Q: A tyrosine sits in a loop of the target, a bacterial metallopeptidase family protein. How does the starting nanobody meet it?

Target: MIISRSVFERLVVQALDDLPEEFLAALDNVDVVIEREPTREQRLAAGVGGGTLFGLYEGVPQTEREGYGFVLPDKITIFKGPIMRYARTHAEIREIVRDTVIHELAHHFGISDERLRELGRY

Nanobody: QLQLVESGGGLVQAGGSLRLSCTASGSQYAMGWFRQGPGKEREFVAVILIITGNAYYVDSVKGRFTISRDNAKNTLYLQMNSLKSEDTAVYYCAAARGRSPDDDLYWGKGTRVTVSS

Predicted structure:
Amino acid sequence: MIISRSVFERLVVQALDDLPEEFLAALDNVDVVIEREPTREQRLAAGVGGGTLFGLYEGVPQTEREGYGFVLPDKITIFKGPIMRYARTHAEIREIVRDTVIHELAHHFGISDERLRELGRY
Amino acid sequence: QLQLVESGGGLVQAGGSLRLSCTASGSQYAMGWFRQGPGKEREFVAVILIITGNAYYVDSVKGRFTISRDNAKNTLYLQMNSLKSEDTAVYYCAAARGRSPDDDLYWGKGTRVTVSS
Repeated sequence: MIISRSVFERLVVQALDDLPEEFLAALDNVDVVIEREPTREQRLAAGVGGGTLFGLYEGVPQTEREGYGFVLPDKITIFKGPIMRYARTHAEIREIVRDTVIHELAHHFGISDERLRELGRY
Repeated sequence: QLQLVESGGGLVQAGGSLRLSCTASGSQYAMGWFRQGPGKEREFVAVILIITGNAYYVDSVKGRFTISRDNAKNTLYLQMNSLKSEDTAVYYCAAARGRSPDDDLYWGKGTRVTVSS
């Protein structure tokens, strides 16, 4: 599937709006950004090797900590290329983004597998 | 080229309110407001991150100023309430295309806000 950056961005925003409340609260101090493809460093950090990487939680690099006059938060990067190669519909894009963000937040903030199962996601 | 057009500045009595607007063309990572008071350096006021909608403020305006964005119109707003004389400044709309500090910031021409006692 091929869609524009602006359409993909809107689908990401829609997916974030649909998150369960505790994950919306966790995003209060977490940025979300879109990149076309993961770098080799990002793949290594995620431990996926040659596998598919839809998103990645990353801490604030030293070079970005004081951008724009405020302290930049940690970020979740959403990778457009991998998602677009897998998804067949806009609804699938939103679902992959939603599930990816939930997984990255849960992993980083220590939300248990039991809690994820209660939410019907993991 | 990204273009930023501000409006809404003016003269207001202390305790009053103003709403600034800024219209941008194209996609941005973040949009925000800076201000420059008489004899001072330009300082950060507020920013909104486009994808999450999260907003951040300088401490001196927290609780008084609210930044918001109309995604459909790509228009940034700054609602300024409980204005004080120290808020007197030229207010600049700013936009960033990326998260890195090395990415260019784009600036509007500014809109003057004068708060009288």

A: Structures and outcomes here are computed, with each replacement judged from a predicted interface rather than measured. Numbering runs sequentially along each chain. That tyrosine, target Y68, touches binder A96 and L105 and hydrogen-bonds to the backbone of binder G98 and S100. On a target strand, D31 pairs with binder Y29 and R99. Each variant builds on the best design so far, the incumbent, and is compared with it.

Q: How would you describe the impact of S100G on binding?

A: Strongly negative, most likely. No reliable pose emerges. The bond to target Y68 uses backbone, which glycine retains, so added loop flexibility may be responsible.

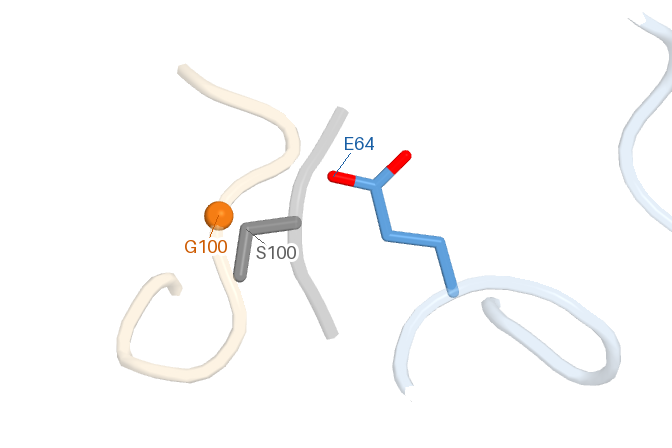
S100G overlaid on the earlier pose, with the old side chain gray, the new residue orange and target E64 blue. Throughout, dashed lines are the polar contacts of just the one model drawn; only those that persist from model to model count as bonds in the text.

Q: Does N54G+Y56F+R99T make the binder less effective?

A: Yes, far less in the prediction, and its placement becomes uncertain. Binder N54 loses the amide that bonds to the backbone of target L27 and D28, and threonine cannot reproduce R99's salt bridge to target D31. Either could matter.

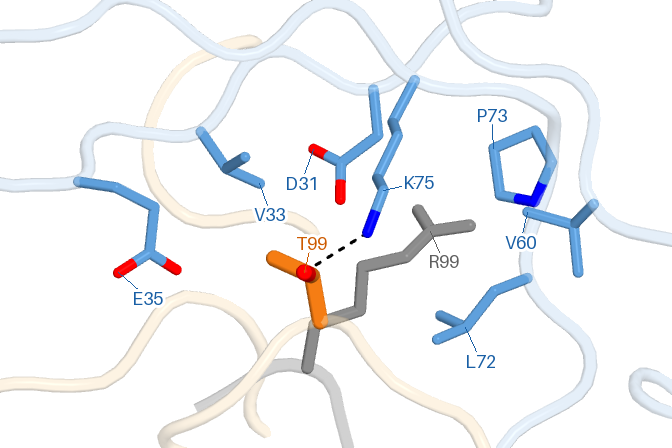
R99T with target D31, L72, P73 and K75.

Q: Would S27M+T52S+R99Y compromise the hold?

A: Yes, probably severely, with no dependable pose. The arginine facing target D31 goes again, and binder T52, against target D31 and V32, loses a methyl. The effects cannot be separated.

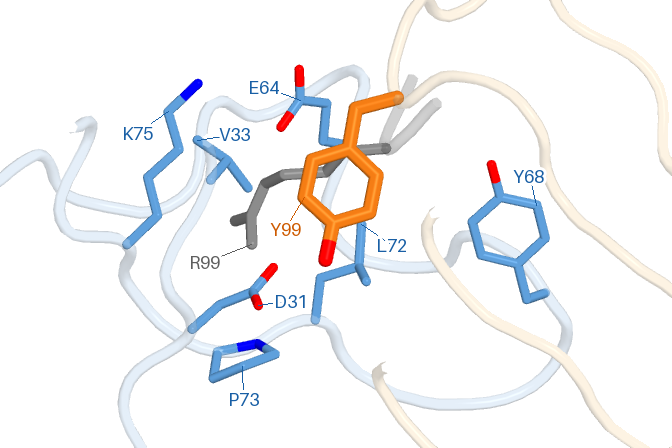
R99Y overlaid on the earlier pose, near target D31, L72 and K75.

Q: What is the impact of Y29A+G98Y+P101A?

A: Very negative, most likely, and the docking is unresolved. Alanine removes binder Y29's hydrogen bond to target D31 and its contact with V33. Replacing glycine and proline may also reshape the loop facing target Y68.

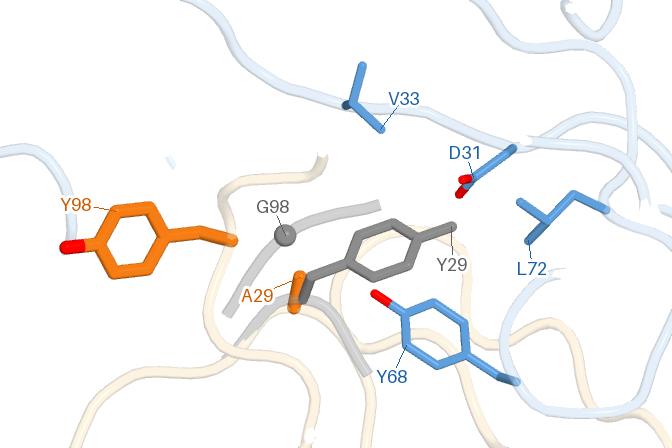
Y29A and G98Y overlaid on the earlier pose, with target D31, V33 and Y68.

Q: Does Y29H+A96W+G98Q make the binder less effective?

A: No, it is predicted to be more effective and becomes the incumbent. Binder H29 keeps the bond to target D31. Positions 96 and 98 leave target Y68 as the pose shifts: W96 lies against target L72, while Q98 reaches target V33, E35 and K75 and hydrogen-bonds to T77. Glutamine's amide plausibly suits this largely polar patch, though no replacement is isolated. Binder F44 also gains a backbone bond with target Y68, and binder D103 a salt bridge with target K75.

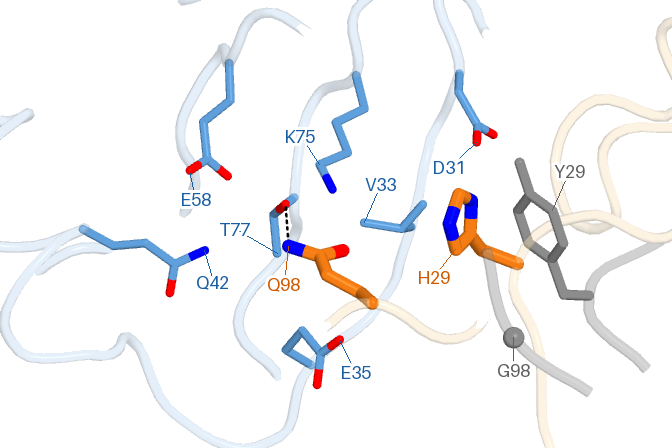
Y29H and G98Q with target D31, V33, E35, K75 and T77.

Q: Would I51P+S100Q+D103E compromise the hold?

A: Yes, likely by a lot, leaving no credible pose. Binder I51 rests against target E9, V32 and I34, and proline may distort that segment. Glutamate keeps D103's charge but alters its reach toward target K75.

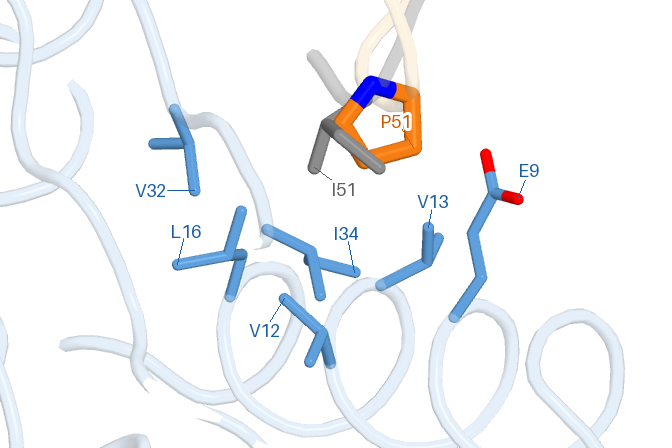
I51P overlaid on the earlier pose, with target E9, V32 and I34.

Q: How does Q98Y+P101A+D103G affect binding?

A: Negatively, most likely. Of glutamine's target partners, tyrosine keeps only K75, suggesting the ring fits poorly. Binder D103's salt bridge disappears, as does H29's bond to target D31.

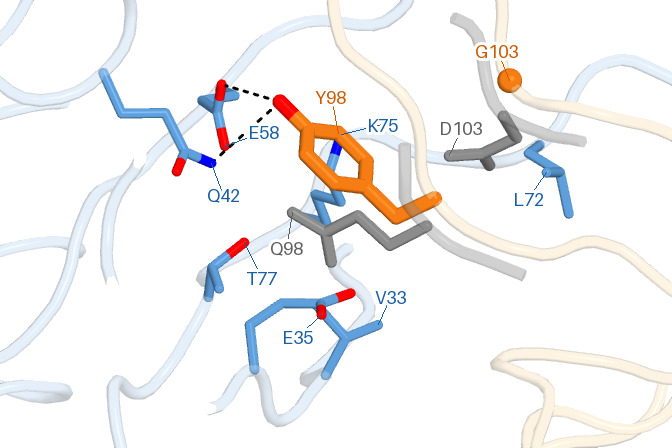
Q98Y and D103G with target E35, K75 and T77.

Q: Does D103A make the binder less effective?

A: Yes, according to the prediction. Alanine makes a backbone bond to target E64, which apparently fails to repay the lost salt bridge with K75.

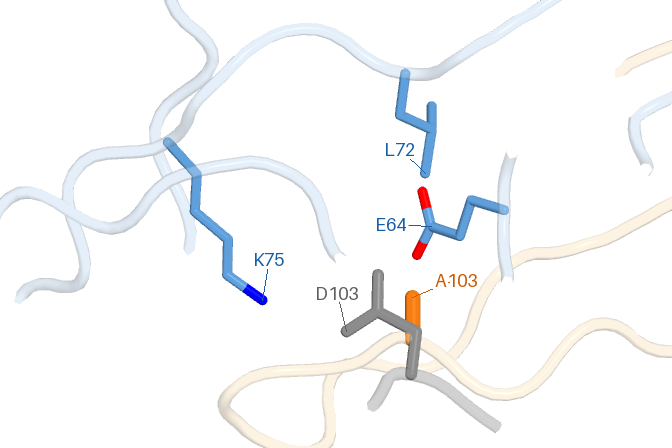
D103A with target E64, L72 and K75.

Q: Would N54M+D103P+L105N loosen the hold?

A: Yes, probably greatly, and no trustworthy arrangement appears. Methionine lacks the amide of binder N54, which bonds to target L27's backbone, and proline removes the charge facing target K75.

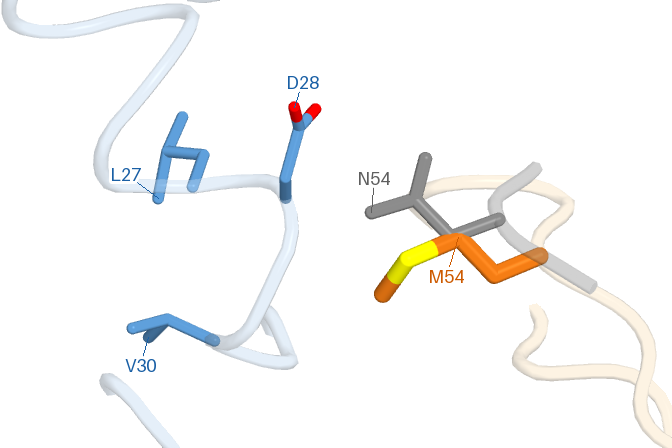
N54M with target L27, D28 and V30.

Q: What is the impact of T52R+D103G+L105F?

A: Strongly negative, most likely, with the pose in doubt. Arginine may be too large where binder T52 meets target V32, and glycine cannot form the salt bridge to target K75.

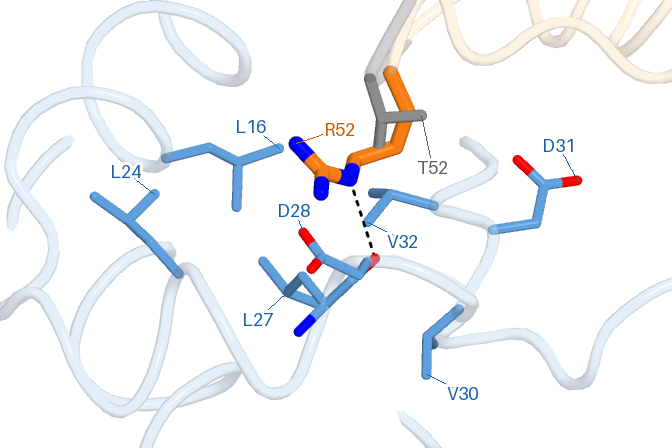
T52R with target L27, V30, D31 and V32.

Q: Does L49K+S100R+D103Y make the binder less effective?

A: Yes, much less as modelled, and it cannot be placed reliably. Lysine might seem to suit target D31, which binder L49 touches, but adding positive charges while removing an acid may be unfavorable near target K75.

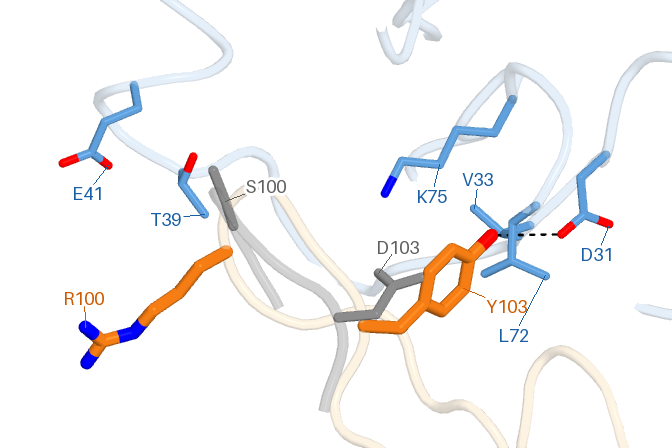
D103Y and S100R with target T39, L72 and K75.

Q: Would L49N+Y56P+D103S compromise the hold?

A: Yes, likely severely, with no settled pose. Binder Y56 bonds to target D28's backbone and lies against F70, roles proline is ill suited to fill. The side chains meeting target D31 and K75 change too.

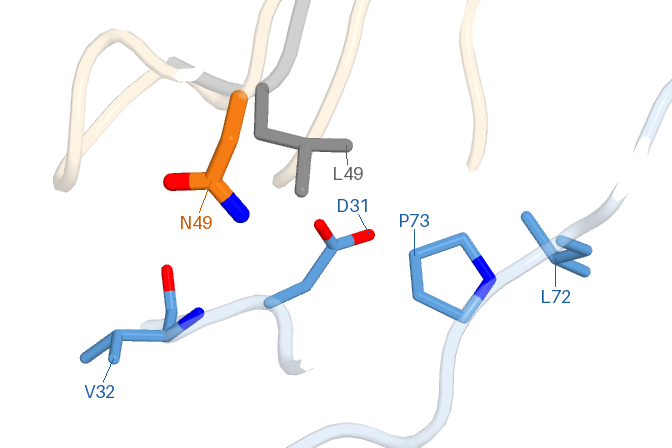
L49N with target D31, V32 and P73.

Q: How would you describe the impact of H29Y+Q98Y+D104E?

A: Negative, most likely. Binder Y29 touches target V33 but misses the D31 bond it makes in the starting design. Y98 again retains only target K75. Neither acid at binder position 104 makes lasting contact.

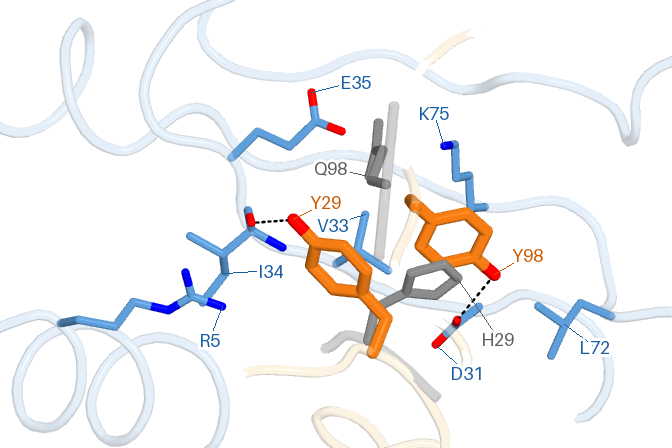
Q98Y and H29Y with target D31, V33, E35 and K75.

Q: Does L49M+I51V+Y56N make the binder less effective?

A: Yes, weaker binding is expected. Methionine adds contact with target P73, but the shorter valine loses target E9, and asparagine gives up target D28 and F70. The losses seem to outweigh the gains.

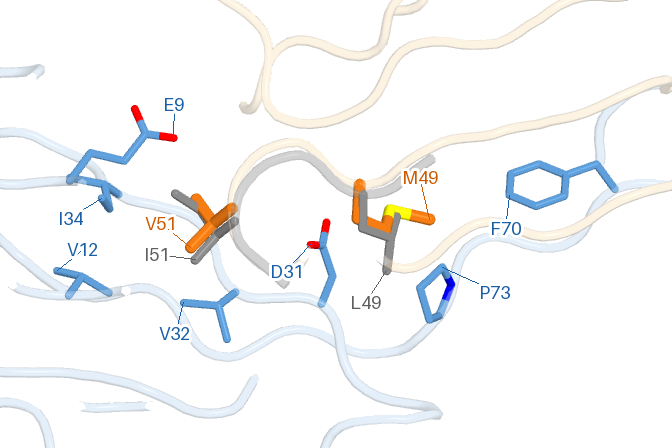
I51V and L49M with target E9, D31, V32 and P73.

Q: Would L105W compromise the hold?

A: Unlikely; the hold probably tightens, and this becomes the incumbent. Where leucine has no stable contact, tryptophan meets target Y68 and F70, plausibly a good aromatic match. The pose shifts, restoring binder R99's salt bridge to target D31 and breaking binder D103's to target K75.

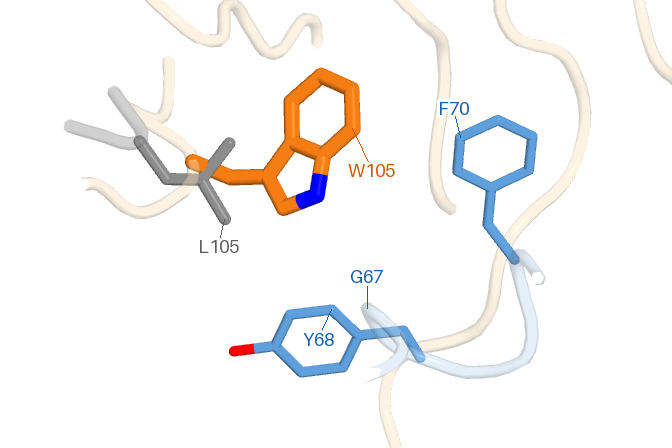
L105W with target G67, Y68 and F70, the old binder overlaid on the new pose.

Q: What is the impact of P101G?

A: Negative, most likely. Neither residue consistently touches the target, yet binder H29 and R99 lose their bonds to target D31. The effect seems indirect, perhaps through a looser loop.

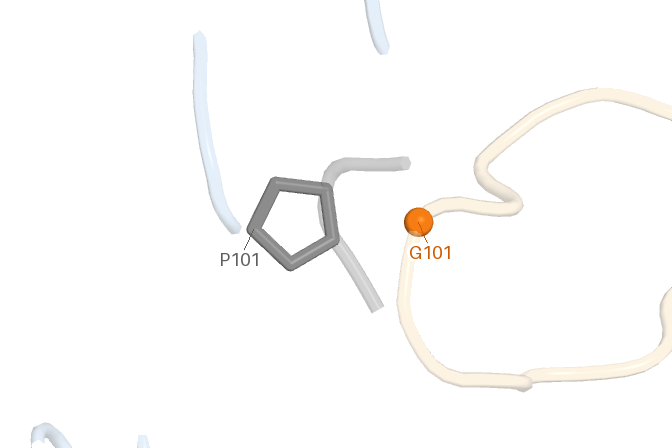
P101G, the old binder overlaid on the new pose, with no target residue close enough to draw.

Q: Does Q28S+P101G+W105K make the binder less effective?

A: No, it is predicted to be more effective and takes over as incumbent. In a shifted pose, binder G101's backbone and Q98 both hydrogen-bond to target E35. Binder K105 only grazes target G67 and Y68, R99's salt bridge goes, and position 28 still has no regular partner. Since P101G alone fares worse, its effect apparently depends on the accompanying replacements.

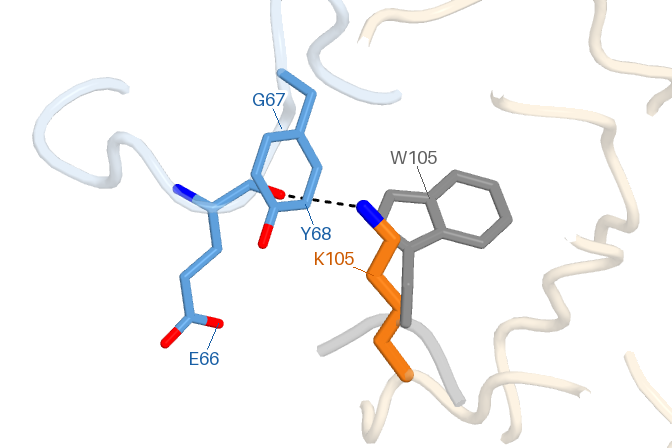
W105K with target E66, G67 and Y68, the old binder overlaid on the new pose.

Q: Which design is best overall?

A: That last variant, which has a confidently modelled interface and is predicted to bind far better than the start. Altogether it carries Q28S+Y29H+A96W+G98Q+P101G+L105K.

Final sequence: QLQLVESGGGLVQAGGSLRLSCTASGSSHAMGWFRQGPGKEREFVAVILIITGNAYYVDSVKGRFTISRDNAKNTLYLQMNSLKSEDTAVYYCAAWRQRSGDDDKYWGKGTRVTVSS

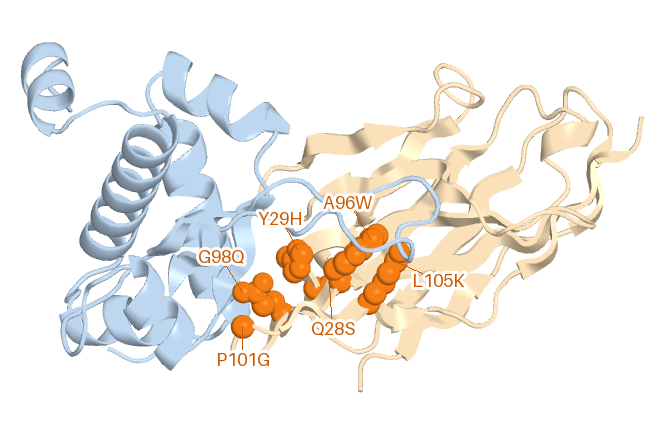
The final complex, target pale blue and binder pale orange, with side chains that differ from the start as orange spheres.

Q: What does this target want from a binder?

A: Along the target's strands, the predictions favor hydrogen-bonding partners: binder H29 for D31, binder Q98 for E35, K75 and T77, and the backbone of binder 100 and 101 for E35. Aliphatic or compact side chains at binder L49, I51 and T52 cover target D31, V32 and E9, while binder N54 and Y56 bond to the backbone of target L27 and D28.

Around the target's loop, they favor mostly aromatic and hydrophobic surfaces. Binder F34, R42 and W107 surround target Y68, whose backbone pairs with binder F44. Binder F44, V47 and Y56 meet target F70, and binder W96 covers target L72.

They disfavor glycine at binder 100 in the starting pose and, with less certainty because the replacements come in groups, tyrosine at 98, proline at 51 or 56, and arginine at 52. Binder D103's charge appears useful while it pairs with target K75, but the final interface has no salt bridge, so positions 101, 103 and 105 are best judged together with the pose.